# Nanobody variants against an SRPBCC domain-containing protein

The target was an SRPBCC domain-containing protein from Phenylobacterium sp.

Target sequence: MEHRIGVQAPARVVWEVLADLDSWSQWNPLYTKAQGKLAIGGALVLTLQLPDESPETIRPVVTDWTPDSLLHWKLTLAGGLVRSVRYLEIDELAEASCIFANGEIMGGLLGRYVAKRMGRKMYRGFAAMGEALKVRAEARWRAEGGNPTSAS

Starting nanobody, numbered sequentially along the chain: QLQLVESGGGLVQPGGSLRLSCEASGFTFSDYVMGWYRQAPGKQRELVAFILTDGSPVYADSVKGRFTISRDNAKNTVYLQMNSLRPEDTAIYYCATSKVSELRYGSWRLYWGKGTPVTVSS

Here is the predicted structure of the unmutated complex.
């Protein structure tokens, strides 16, 4: 499942907002707290807030990251019954125009069961994050003197 | 108090069959997914089969077509029928369970039995 949204800012600006984990508590409705560093094999500690759910602490492991481009992590639950890959990706279309795609692939023997039960709430969370990232990244770009309409 | 007790393990020749049982107590059996993991010496514990609350089974690829999982809610018991056994099926087999109504994205827990050894050898 995946949400995609257009962001009128350079990939660098979108990445700076995304990669600043300490600031996620200021803007990110899906991950209301984030601790850790972007290091392959390193664990993050995130407070996950899905719609209509209690907050949960999750400890994903970073699997890949590339500045201005992508952040991926994995999560393994219930002794391997559920495995997931989370991906946050920036596709630059023009100098100040990107697509932010964020999604999750659910795997393991019960991955489809979790996706069926939780998938709508997960997608709503991804959409909320995408909208919030767009707002913050475009505001940051305007503060740098960028013009959202210049990339028409 | 949640308890899981496995039985039915033992020594069997290649090509043989065994039936494992896991008797559950201390919870409402029908609210739980249940299944089996196994751990060979020096290896990590791996999933074998799980059965959902509606009776739908899920199998690891290595055991499909040879193993059958079933549940008897009246007896609070889950069974694993193991046919066409091979030496690589040798392991300690663990019963495992989780409550479906407490499923959360980041915090789904498994509860484990003590295990029952299975040896497939000439």
């Amino acid at each position: 499942m995946e949400h995609r949204i257009g962001v009128q800012a350079p990939a660098r600006v979108v990445w700076e907002v995304l990669a600043d984990l300490d600031s996620w508590s200021q803007w990110n409705p899906l991950y209301t707290k984030a601790q850790g560093k972007l290091a392959i094999g390193g664990a993050l500690v995130l407070t996950l807030q899905l719609p209509d759910e209690s907050p949960e602490t999750i400890r994903p492991v970073v699997t890949d990251w590339t500045p201005d481009s992508l952040l991926h992590w994995k999560l393994t639950l219930a002794g391997g019954l559920v495995r997931s890959v989370r991906y946050l990706e920036i596709d630059e279309l023009a100098e100040a125009s990107c697509i932010f795609a964020n999604g999750e692939i659910m795997g393991g023997l019960l991955g489809r069961y979790v996706a069926k039960r939780m998938g709508r709430k997960m997608y709503r969370g991804f959409a909320a994050m995408g909208e919030a990232l767009k707002v913050r990244a475009e505001a940051r770009w305007r503060a740098e003197g960028g013009n959202p309409t210049s990339a028409s | 108090q949640l308890q899981l007790v496995e039985s039915g393990g033992g020594l069997v020749q290649p090509g043989g069959s065994l039936r494992l049982s896991c008797e559950a107590s201390g919870f409402t059996f029908s609210d739980y997914v249940m299944g089996w993991y196994r751990q060979a010496p020096g290896k990590q514990r791996e999933l074998v089969a799980f059965i959902l609350t509606d009776g739908s089974p899920v199998y690891a690829d290595s055991v499909k077509g040879r193993f059958t999982i079933s549940r008897d809610n009246a007896k609070n018991t889950v069974y694993l029928q193991m046919n066409s056994l091979r030496p690589e099926d040798t392991a300690i087999y663990y019963c495992a369970t989780s409550k479906v109504s407490e499923l959360r994205y980041g915090s789904w827990r498994l509860y484990w039995g003590k295990g029952t050894p299975v040896t497939v050898s000439s």

All structures and effects on binding were computed, not measured.

## CDR3 and the target surface around E56 and R117

Round 1 changed R to P at position 104, in the nanobody's CDR3, and was predicted to diminish binding. The arginine had rested against target E56, whereas the variant could not be placed with confidence. Proline removes a positive charge near that acid and restricts the backbone, and either may have mattered.

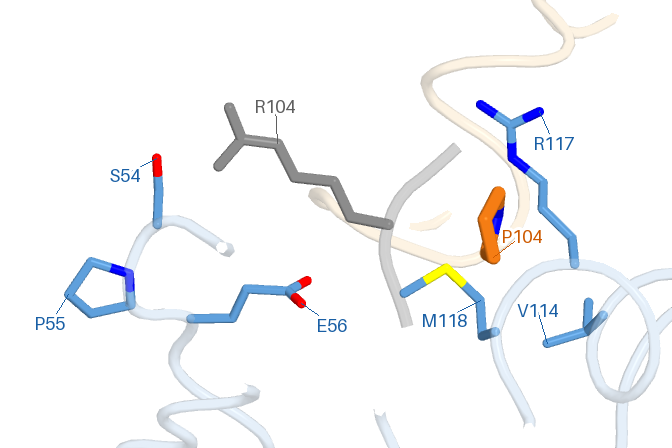
R to P at position 104, overlaid on the earlier pose near target S54, E56 and R117, with the old side chain gray, the new one orange and target residues blue. These views use one predicted model apiece and draw its polar contacts as dashes; the text goes by what most predictions agree on, which may be fewer bonds.

Round 2 combined S to W at position 101 with Y to S at position 105, for a predicted loss. Binder S101 had only grazed target R117. Binder Y105 had sat among target L48, L50, L75, M106 and M122, hydrogen bonding to target E104 and, through the backbone, to E56. No reliable pose emerged. Emptying that largely hydrophobic pocket was a plausible cause, though the mutations were not separated.

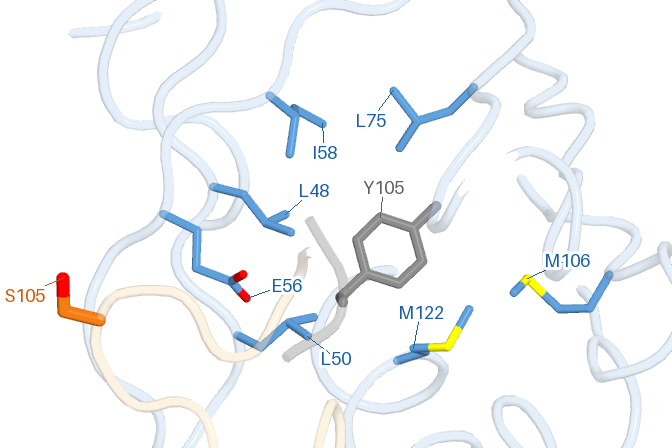
Y to S at position 105, overlaid on the earlier pose among target L48, L50, L75 and M122.

In round 3, L to Q at position 103 was predicted to diminish binding. The leucine had lain against Y113, V114 and R117 on a target helix, and the variant's placement was uncertain. A polar amide probably suited this greasy surface less well. The starting design remained the parent, the best design so far.

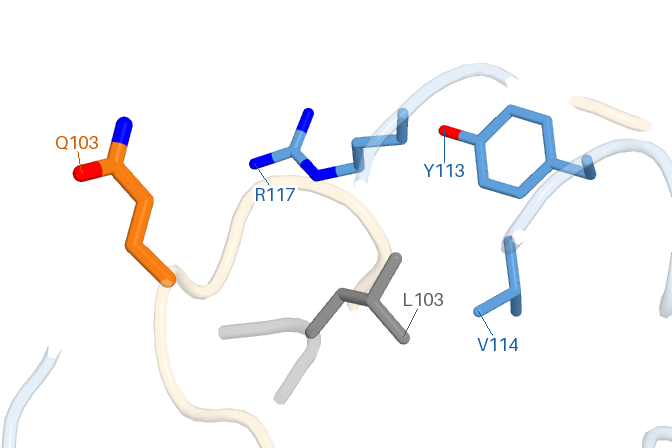
L to Q at position 103, overlaid on the earlier pose beside target Y113, V114 and R117.

## CDR2 and CDR3 along the target helix

Round 4 made two CDR2 mutations, L to V at position 52 and V to D at position 58, and produced a predicted gain. Binder L52 had scarcely reached target L110 and Y113, while the shorter valine settled against Y113. Position 58 exchanged a hydrophobic contact with target L109 for a salt bridge to target R112. Closer packing, charge pairing or both could have been responsible. Both mutations entered the parent.

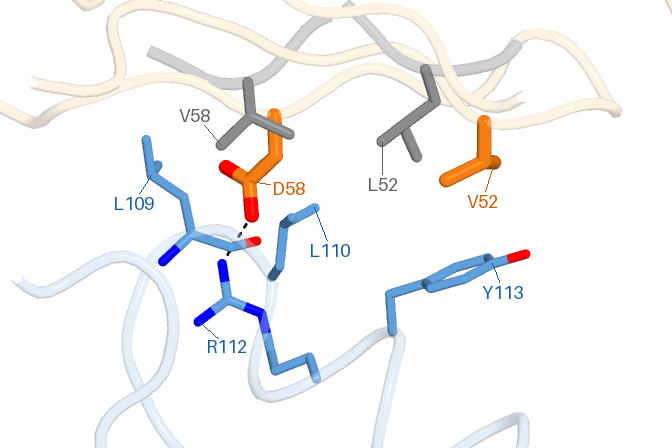
L to V at position 52 and V to D at position 58, with target L109, L110, R112 and Y113.

L to F at position 103, the CDR3 mutation of round 5, was predicted to boost binding. In this parent the leucine contacted only target Y113, while the phenylalanine reached target L77, V82, M106, V114 and M122. Binder L110 also met target A78. Some contacts disappeared, those of binder F50, R104 and S107 with target L109, S54 and E56 respectively, but burying a larger hydrophobic side chain apparently outweighed them. F103 was carried forward.

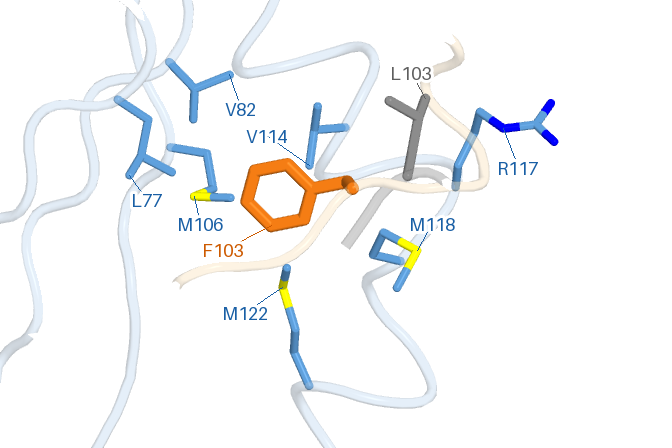
L to F at position 103, with target L77, V82, M106, V114 and M122.

## CDR3 at the charged rim and adjoining pocket

Round 6 paired V to I at position 100 with R to W at position 104, and the predicted loss was large. Binder V100 had touched target V114 and R117. Binder R104 had formed a salt bridge with target E56 and a hydrogen bond to the backbone of target S54. The variant had no dependable pose. Replacing that charge with a bulky ring seemed the likelier cause, although the isoleucine could have contributed.

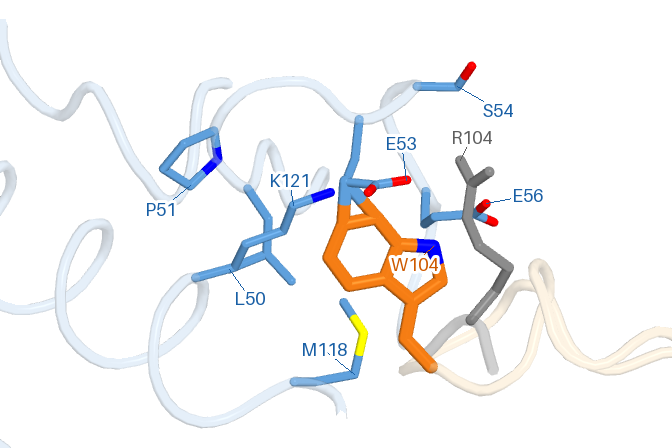
R to W at position 104, with target E53, S54, E56 and M118.

Round 7 introduced V to D at position 52 and R to Q at position 104, which together were predicted to diminish binding. Position 52 traded its contact with target Y113 for a salt bridge to target K116. The glutamine only brushed target S54 and E56, where arginine had bonded. The whole nanobody shifted: its V33 and F50 met target Y113, its D58 moved from target L109 to R112, and its Y37 and F50 let go of target A78 and L81. The new salt bridges apparently did not compensate, but neither mutation could be blamed alone.

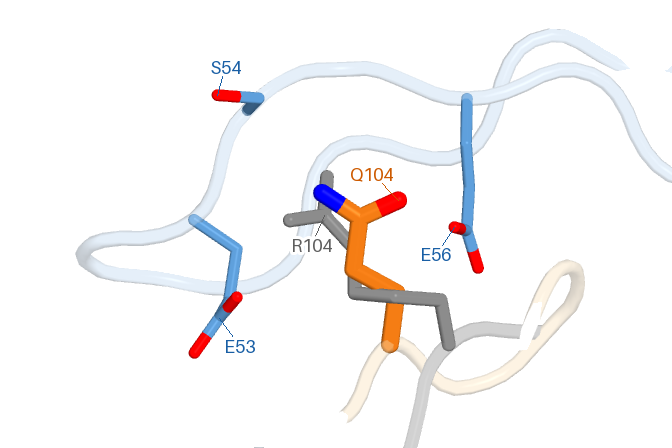
R to Q at position 104, with target E53, S54 and E56.

A large predicted loss followed in round 8, from S to D at position 101. The serine had made only glancing contact with target R117, and the variant could not be positioned reliably. An acid near an arginine might have looked attractive, so the contacts did not explain this result.

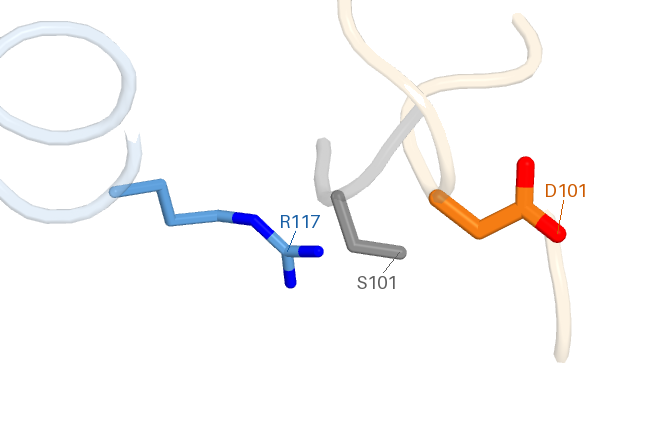
S to D at position 101, beside target R117.

In round 9, Y to T at position 105 and S to H at position 107 were predicted to diminish binding sharply. Binder Y105 had filled the pocket by target L48, L50, L75 and M122 and bonded to target E104, while binder S107 had hardly touched target E56. No convincing pose was found. Threonine, like serine earlier, was probably too short for the pocket, though the histidine's share was unknown.

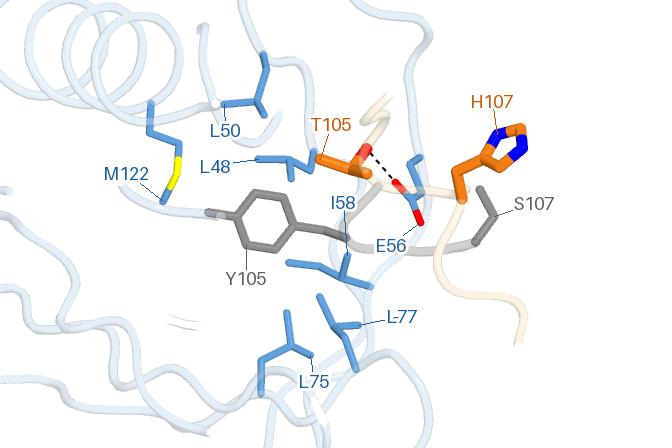
Y to T at position 105 and S to H at position 107, with target L48, L50, E56, L75 and M122.

Round 10 tested R to T at position 104 alone and gave a predicted loss. Threonine hydrogen bonded to target E56 but lacked the arginine's salt bridge and its bond to the target S54 backbone. Binder S107 and W108 gained contacts with target E56 and V114, while binder V100 left target R117 and binder F103 left target L77 and V82. Together with the other substitutions here, this suggested that the site preferred a long, positive side chain.

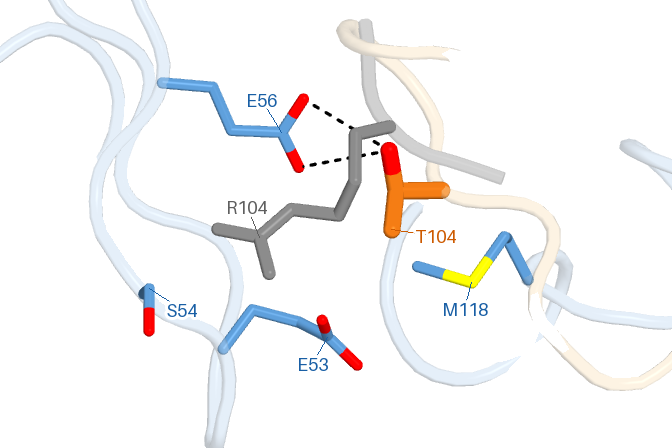
R to T at position 104, with target E53, S54, E56 and M118.

## CDR3 on the hydrophobic face

Round 11 changed W to I at position 108 and was predicted to boost binding strongly. The tryptophan had leaned on target L81 and V82, whereas isoleucine fitted against target L77, A78 and V82. Elsewhere, binder V52 reached target L109, binder D54 formed a salt bridge with target R112, and binder S101 made a backbone hydrogen bond to target R117. Binder L47, V100 and F103 lost contact with target L109, R117 and L77 respectively. The smaller, branched side chain may have let both loops seat better. This variant became the parent.

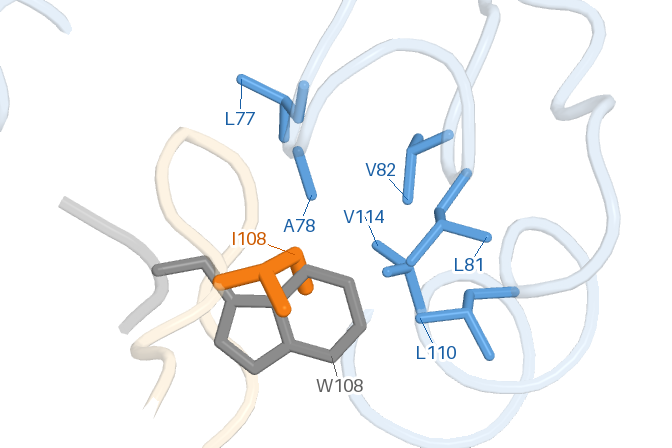
W to I at position 108, with target L77, A78, L81 and V82.

For F to E at position 103, in round 12, the result was a large predicted loss. The ring had by then lain against target L110, Y113 and V114, with a backbone hydrogen bond to target R117. The glutamate variant had no trustworthy pose. As with glutamine earlier, a polar group seemed poorly suited to this surface, and burying a charge would add to the cost.

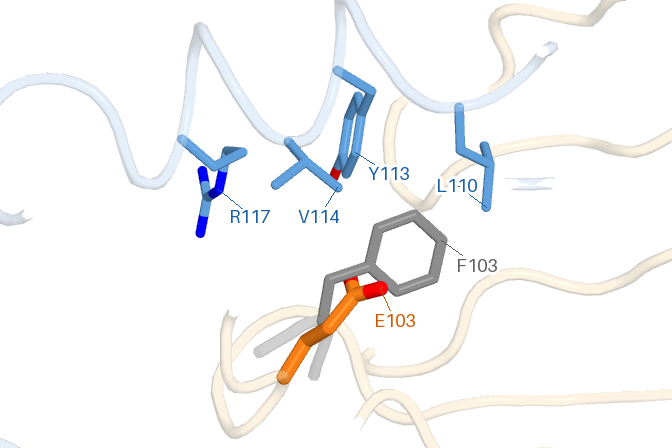
F to E at position 103, with target L110, Y113, V114 and R117.

Round 13, Y to M at position 105, was predicted to diminish binding. Methionine stayed in the pocket against target L48, L50 and M122, adding contacts with target M106 and M118 and a backbone hydrogen bond to E56. It lost target L75 and the hydrogen bond to target E104, and the contacts that binder V52, D54 and S101 had gained in round 11 vanished. Hydrophobic bulk alone apparently could not replace a rigid ring tipped with a hydroxyl.

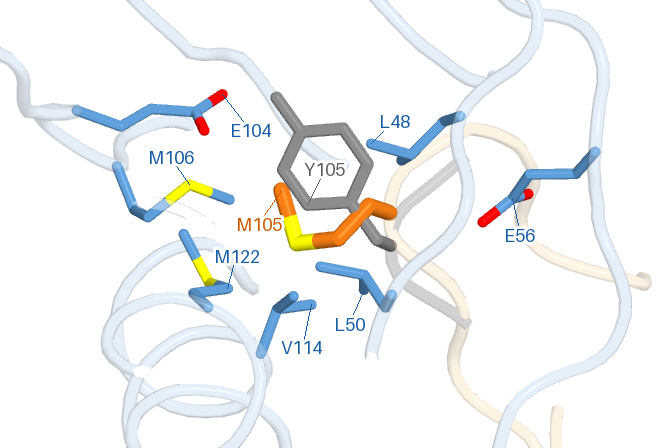
Y to M at position 105, with target L48, L50, E104, M106 and M122.

## CDR2 near target L81 and L109

Round 14 combined D to I at position 58 with S to G at position 101 in CDR3, giving a large predicted loss. In the parent, D58 touched target L109 and S101 made its backbone hydrogen bond to target R117. The variant's pose was unresolved. Isoleucine could in principle pack against leucine and glycine retains a backbone, so the contacts offered no clear explanation. Glycine may have loosened CDR3, but its effect was not isolated.

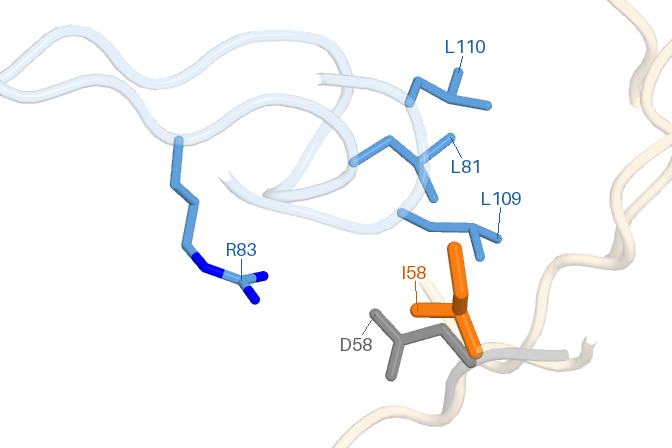
D to I at position 58, overlaid on the earlier pose near target L81, R83, L109 and L110.

In round 15, F to Y at position 50 and D to Y at position 54 were predicted to diminish binding greatly. Binder Y50 kept the phenylalanine's contact with target L81 and added target L109 and L110. Binder Y54 gave up the salt bridge to target R112 and found no stable partner. Binder V100 and I108 also lost target Y113 and A78. The broken charge pair was a plausible cause, though the new hydroxyl at position 50 might also have been costly among leucines.

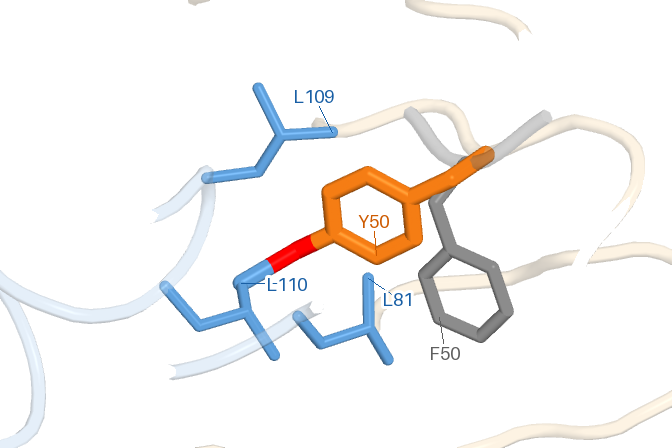
F to Y at position 50, with target L81, L109 and L110.

## The interface as a whole

The best design was the round 11 variant, with a confidently modelled interface and a large predicted gain over the start. It carried L to V at position 52, V to D at position 58, L to F at position 103 and W to I at position 108.

Final sequence: QLQLVESGGGLVQPGGSLRLSCEASGFTFSDYVMGWYRQAPGKQRELVAFIVTDGSPDYADSVKGRFTISRDNAKNTVYLQMNSLRPEDTAIYYCATSKVSEFRYGSIRLYWGKGTPVTVSS

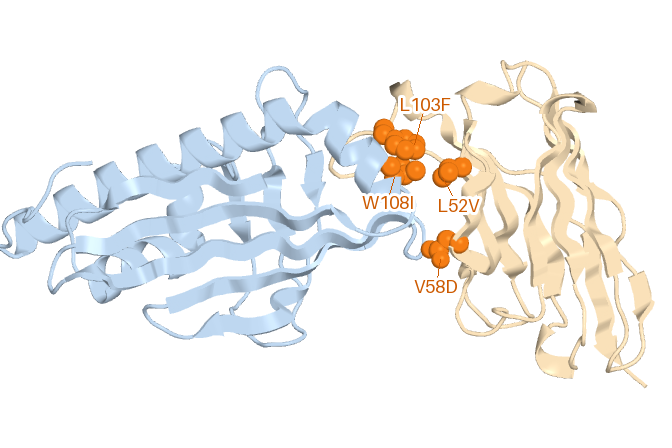
The whole final complex, with the target pale blue, the binder pale orange and side chains that differ from the start as orange spheres.

The predictions favored an interface carried by CDR3, with hydrophobic side chains beside a charged anchor. Binder position 103 did best with phenylalanine against the target helix, and 104 with arginine facing target E53 and E56. Position 105 preferred tyrosine, which filled the leucine-lined pocket and reached target E104. At 108, isoleucine suited target L77, A78 and V82 much better than tryptophan.

Around that core, binder Y37, L47 and F50 covered the target stretch from A78 to L81. The favored CDR2 had V52 and D58 by target L109 and D54 paired with target R112, although these positions were only changed in combination. The predictions argued against polar or acidic residues at 103, removing the positive charge at 104, replacing the ring at 105, and placing aspartate at 101, where serine remained the best choice tested.